The starting design is a minibinder that lays a strand along the edge of a sheet in its target, an LpdD-like chaperone-like domain-containing protein from Eubacteriales.

Target sequence: MEVRGTAVVTGNGIVVHLFGGELPHVGSIVVSQPRPSLQAGGGTSCTSSTLNLVGHKDDELARPVAEMLSRKLNQVVVVVAGVHVDAATAQEIRQLSQHGMGVAKRLLEQITDSG

Starting design: SVYTVRQRRLGGGGFRIITISVPPSSSPESEEEEEEEERRAMQELLRAAAEALRLRSRNRESREAAERLIERVEAADDFEEAERLASEIFRRLQ

Binder R16, I18, I20 and V22 form backbone hydrogen bonds with target V9, A7, G5 and V3. Binder I18 and I20 also lean against the target helix spanning V103 to I111, while the binder's first and third helices cover the sheet's face. All structures and binding effects here, however believable, are computed rather than measured.

## Mutant 1

What follows from R to L at position 16, A to V at 49 and L to I at 55?

Prediction: The mutant comes out behind the start. Strand residue L16 keeps its backbone pairing but cannot replace arginine's hydrogen bonds to the backbone of target Q110 and I111, a likely cost. In the first helix, V49 stays peripheral and I55 loses target V26.

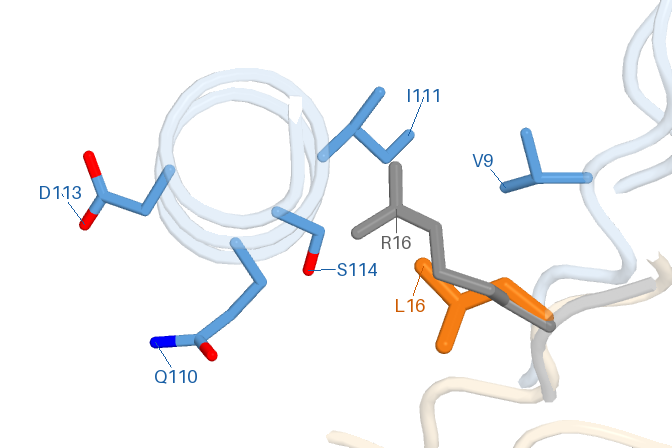
R to L at 16 near target V9, Q110 and I111, with the old side chain gray, the new one orange and target residues blue. Here and below, any dashes link polar atoms that lie close in one sampled model; a bond that most other predictions lack is treated as absent in the text.

## Mutant 2

How does the first helix take A to N at position 41 and A to L at 52?

Prediction: It comes out far behind. N41 meets target F19, and L52 trades target I29 and V80 for V31. Binder A48 and E51 lose contacts too, suggesting that the larger side chains displace the helix.

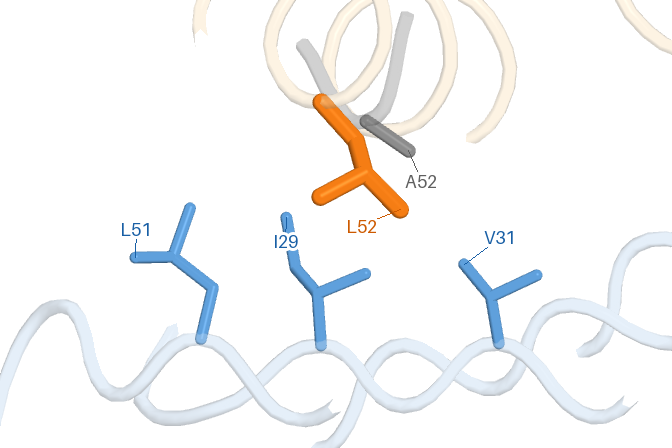
A to L at 52 near target I29, V31 and L51, with the old binder overlaid on the new pose.

## Mutant 3

What about A to I at position 41 and A to S at 49?

Prediction: This pair comes out ahead and is carried forward. I41 rests against target T6, which alanine only grazed, while S49 remains marginal near target V15. The added nonpolar contact may help, though neither mutation is tested alone.

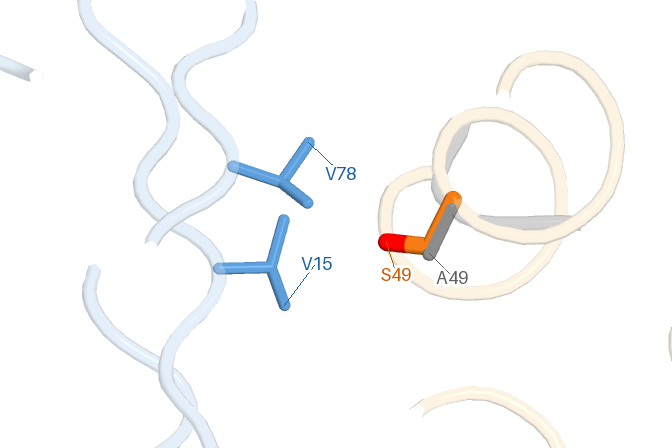
A to S at 49 near target V15 and V78, with the old binder overlaid on the new pose.

## Mutant 4

How do the strands respond to Q to Y at position 7 and I to V at 20?

Prediction: The mutant lands far behind the best design so far. Y7 loses glutamine's light touch on target Q110, while V20 retains isoleucine's partners. Binder S87 also loses its bond to target N12, but these changes hardly explain so large a drop.

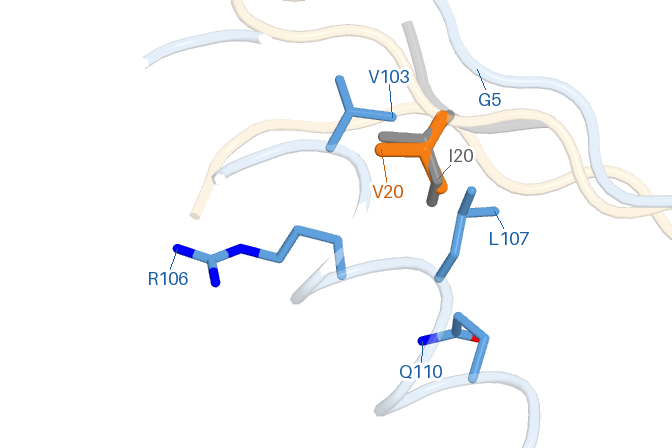
I to V at 20 near target V103, R106 and L107.

## Mutant 5

Where do L to A at position 55 and F to M at 90 leave the design?

Prediction: It comes out ahead, and both mutations stay. A55 still reaches target L51. In the third helix, M90 keeps target N12, G13, V76 and V78 but releases I14 and V15. Slimmer side chains may let the helices settle more comfortably.

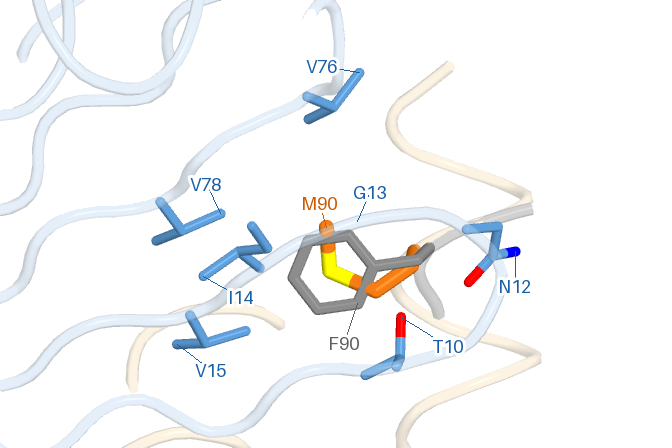
F to M at 90 near target N12, G13, V76 and V78.

## Mutant 6

What happens with I to S at position 20 and I to N at 41?

Prediction: The result is far behind. S20 loses target V103 and R106, N41 only brushes target T6, and binder V22 stops pairing with target V3. Replacing hydrophobic bulk with polar groups probably loosens both sites.

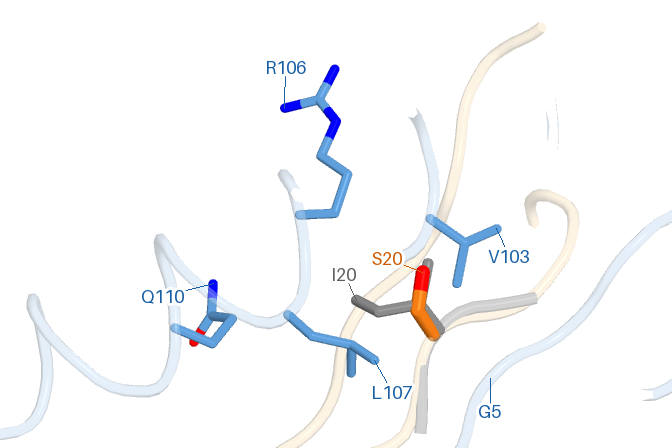
I to S at 20 near target V103, R106 and L107.

## Mutant 7

What do I to L at position 18 and R to K at 56 do?

Prediction: They put the mutant behind. L18 keeps its strand pairing but loses target L107, perhaps because leucine branches farther from the backbone. On the first helix, K56 hydrogen-bonds to target S49, whereas arginine reached Q33.

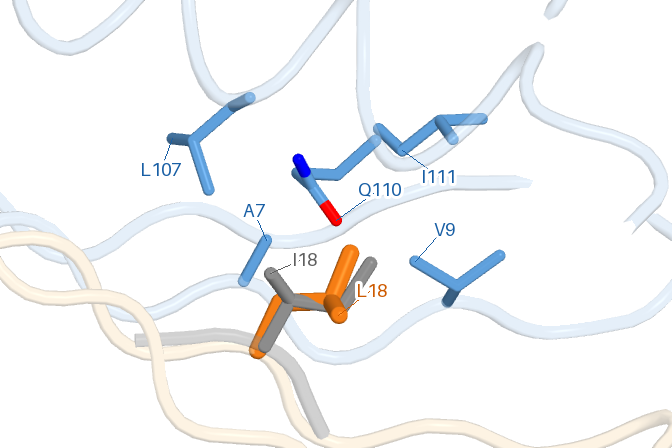
I to L at 18 near target L107, Q110 and I111.

## Mutant 8

How do I to M at position 17, V to P at 22 and E to L at 51 fare?

Prediction: The trio comes out ahead and becomes the best design so far. M17 firms up a faint contact with target T6. P22, lacking an amide hydrogen, gives up pairing with target V3 and lies against E2. Binder L51 removes a charge near target I29 and L51, touching them lightly. Any of these could contribute.

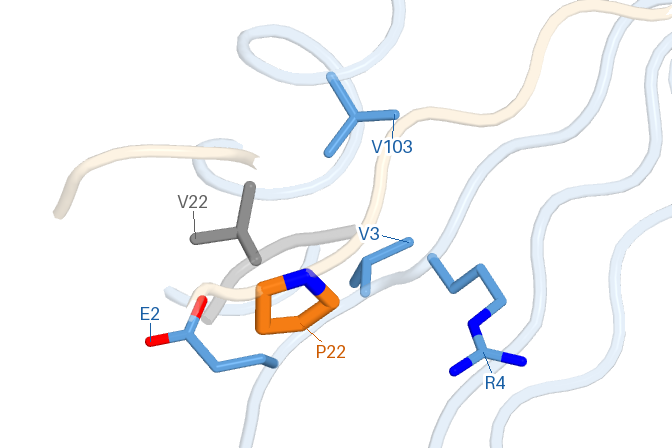
V to P at 22 near target E2 and V3.

## Mutant 9

What comes of L to T at position 45, S to A at 49 and S to V at 87?

Prediction: This mutant falls far behind. Helix residue T45 hydrogen-bonds to target T6 and H17 but abandons V15, V16 and V80, apparently a poor trade for leucine's hydrophobic reach. A49 settles against target V15, and V87 loses the bond to target N12.

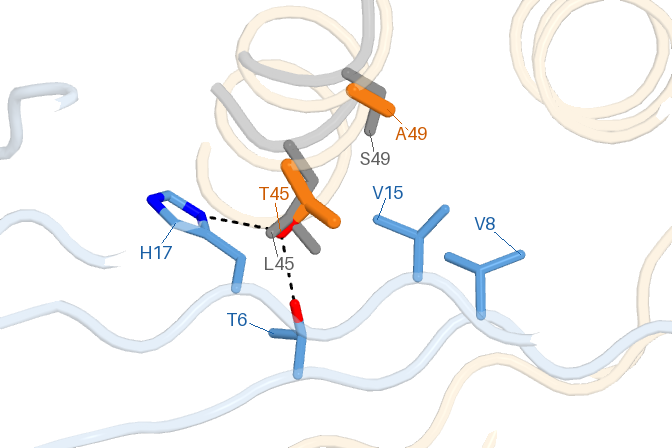
L to T at 45 and S to A at 49 near target T6, V15 and H17, with the old binder overlaid on the new pose.

## Mutant 10

And L to T at position 45 with Q to N at 94?

Prediction: It too comes out far behind. T45 again leaves the target's valines, and terminal N94 loses hydrogen bonds to target N12 and Q33. Two large drops sharing threonine point toward position 45.

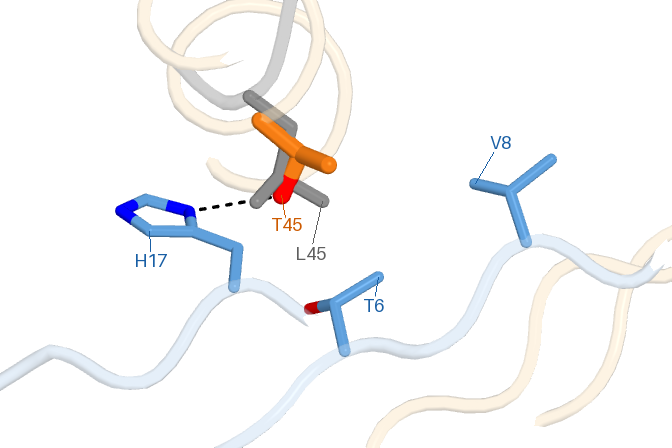
L to T at 45 near target T6, V8 and H17, with the old binder overlaid on the new pose.

## Mutant 11

What is the effect of S to A at position 49 and L to M at 93?

Prediction: The design slips behind. A49 remains marginal, while M93 in the third helix presses closer to target V31 and V76. Binder L45 loses target V16 and binder F15 loses target V9, but the cause is unclear.

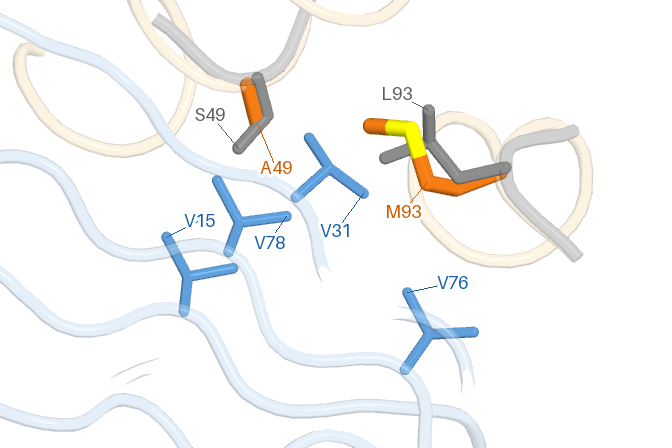
L to M at 93 and S to A at 49 near target V31, V76 and V78.

## Mutant 12

How do T to N at position 19, I to V at 20 and E to D at 80 compare?

Prediction: They come out about level and are not kept. N19 preserves the hydrogen bond to target T6 but loses R4, V20 retains its partners, and D80 stays off the interface. Valine thus seems tolerable at 20 in this setting.

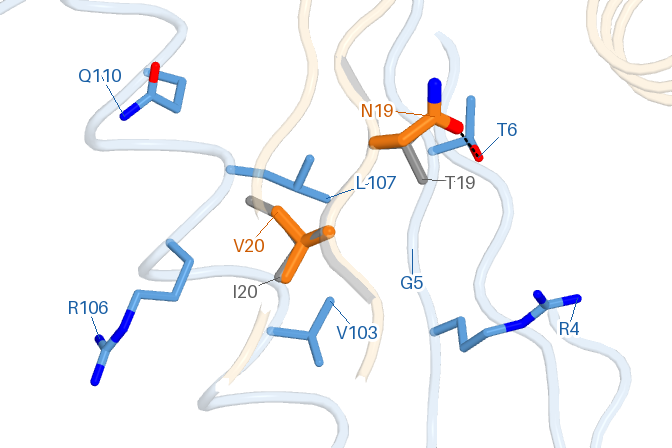
I to V at 20 and T to N at 19 near target R4, T6, V103 and L107.

## Mutant 13

What about A to S at position 52 and A to M at 55?

Prediction: The pair finishes behind. S52 brings a hydroxyl near nonpolar target I29 and V31, while M55 adds target S49 to its contact with L51. Polarity or crowding may outweigh the extra contact.

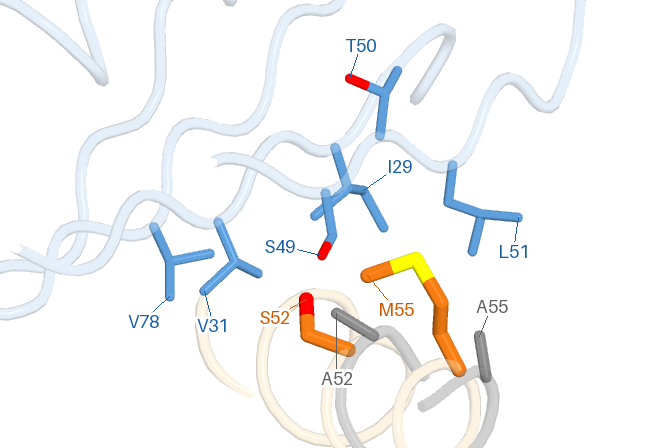
A to M at 55 and A to S at 52 near target I29, V31, S49 and L51.

## Mutant 14

Where do F to V at position 15 and S to V at 87 lead?

Prediction: The mutant comes out roughly even and is set aside. Binder loop residue V15 keeps target T10 but loses V8 and V9, and V87 drops the bond to target N12. Those contacts appear dispensable.

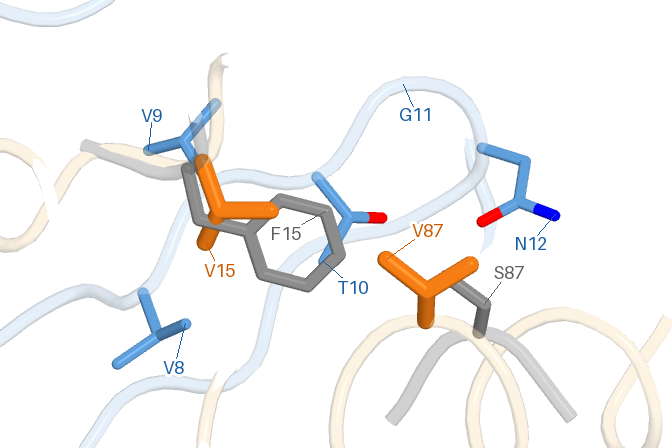
F to V at 15 and S to V at 87 near target V8, T10 and N12.

## Mutant 15

What follows from F to L at position 15, M to W at 17 and I to L at 18?

Prediction: The mutant ends up far behind. L15 loses target V9, W17 adds target V8, and L18 again loses target L107. Binder T19's bond to target T6 also disappears, so the bulky tryptophan may compound a poorer fit at 18.

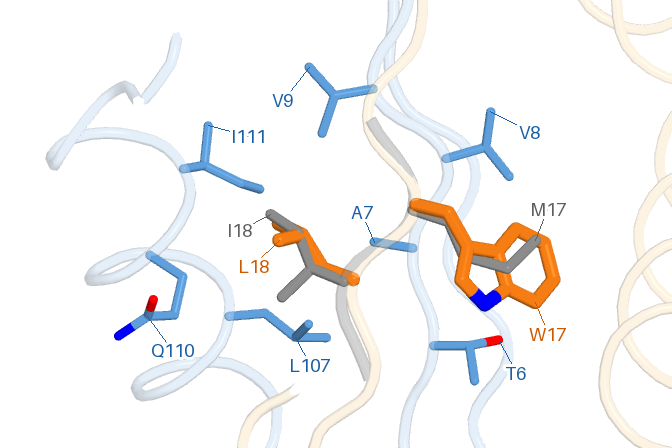
I to L at 18 and M to W at 17 near target T6, V8 and L107.

## Mutant 16

How does I to V at position 20 fare alongside Q to N at 94?

Prediction: The combination comes out behind. V20 again keeps its partners, while N94 bonds to target N12 and touches V76 but loses Q33. Since valine was tolerated in mutant 12, the shorter terminal residue is the likelier cause.

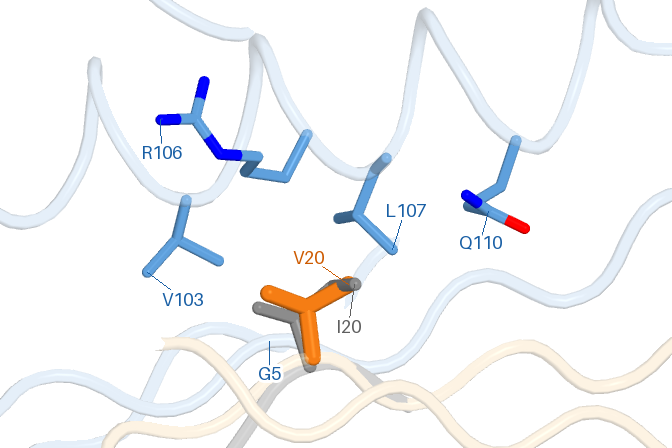
I to V at 20 near target G5, V103 and L107.

## Mutant 17

What do R to M at position 40 and R to L at 56 bring to the first helix?

Prediction: The design stays about level, so neither is adopted. Position 40 remains clear of the target. L56 sits more closely against target V31 and S49, but binder Q94 loses its bond to target Q33, possibly offsetting that gain.

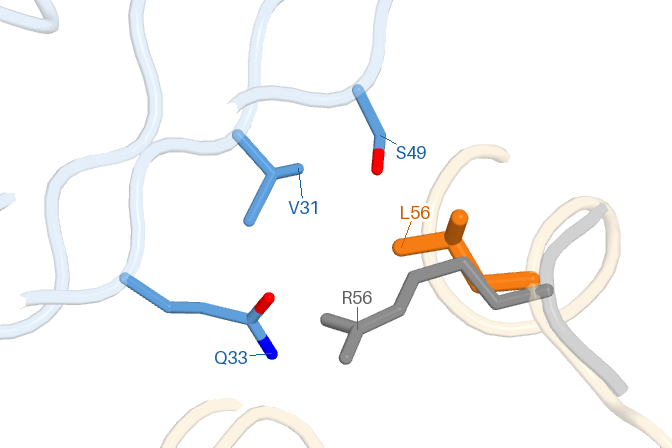
R to L at 56 near target V31, Q33 and S49.

## Mutant 18

What happens with Y to W at position 3, L to M at 51 and A to G at 52?

Prediction: This mutant comes out behind. Loop residue W3 touches target V103 as tyrosine did, and M51 reaches target L53. G52 loses light contacts with target V31 and L51, and glycine's flexibility may weaken the helix.

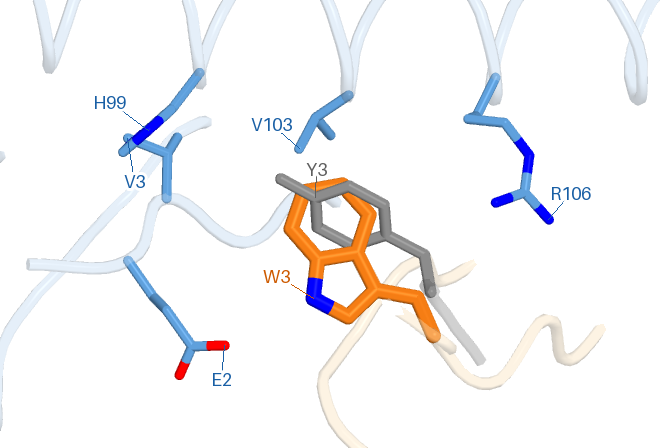
Y to W at 3 near target H99, V103 and R106.

## The resulting design

The best overall is mutant 8, which carries M17, P22, I41, S49, L51, A55 and M90 and comes out far ahead of the start in the prediction.

Final design: SVYTVRQRRLGGGGFRMITISPPPSSSPESEEEEEEEERRIMQELLRASALALRARSRNRESREAAERLIERVEAADDFEEAERLASEIMRRLQ

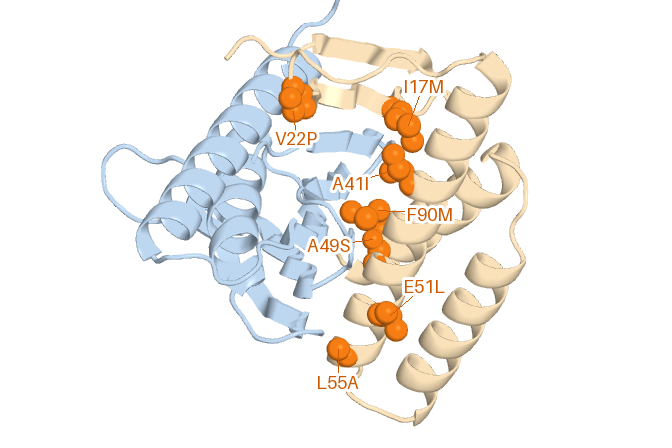
The whole final complex, with the target pale blue, the binder pale orange and side chains changed from the start as orange spheres.

Because mutations came in groups, individual preferences are inferences. The predictions favor a binder strand paired with target G5, A7 and V9, whose side chains grip the neighboring target helix. That means arginine at 16 for the backbone of target Q110 and I111, isoleucine at 18 for target L107, and isoleucine or sometimes valine at 20 for target V103.

Across the sheet, they favor leucine at binder position 45 over the target's valines, nonpolar M17 and I41 against target T6, small alanines at 52 and 55, flexible M90 by target V76 and V78, and hydrogen-bonding Q94. They disfavor small polar residues at 20, 41 and 45, leucine at 18, and extra bulk at 52 or 55.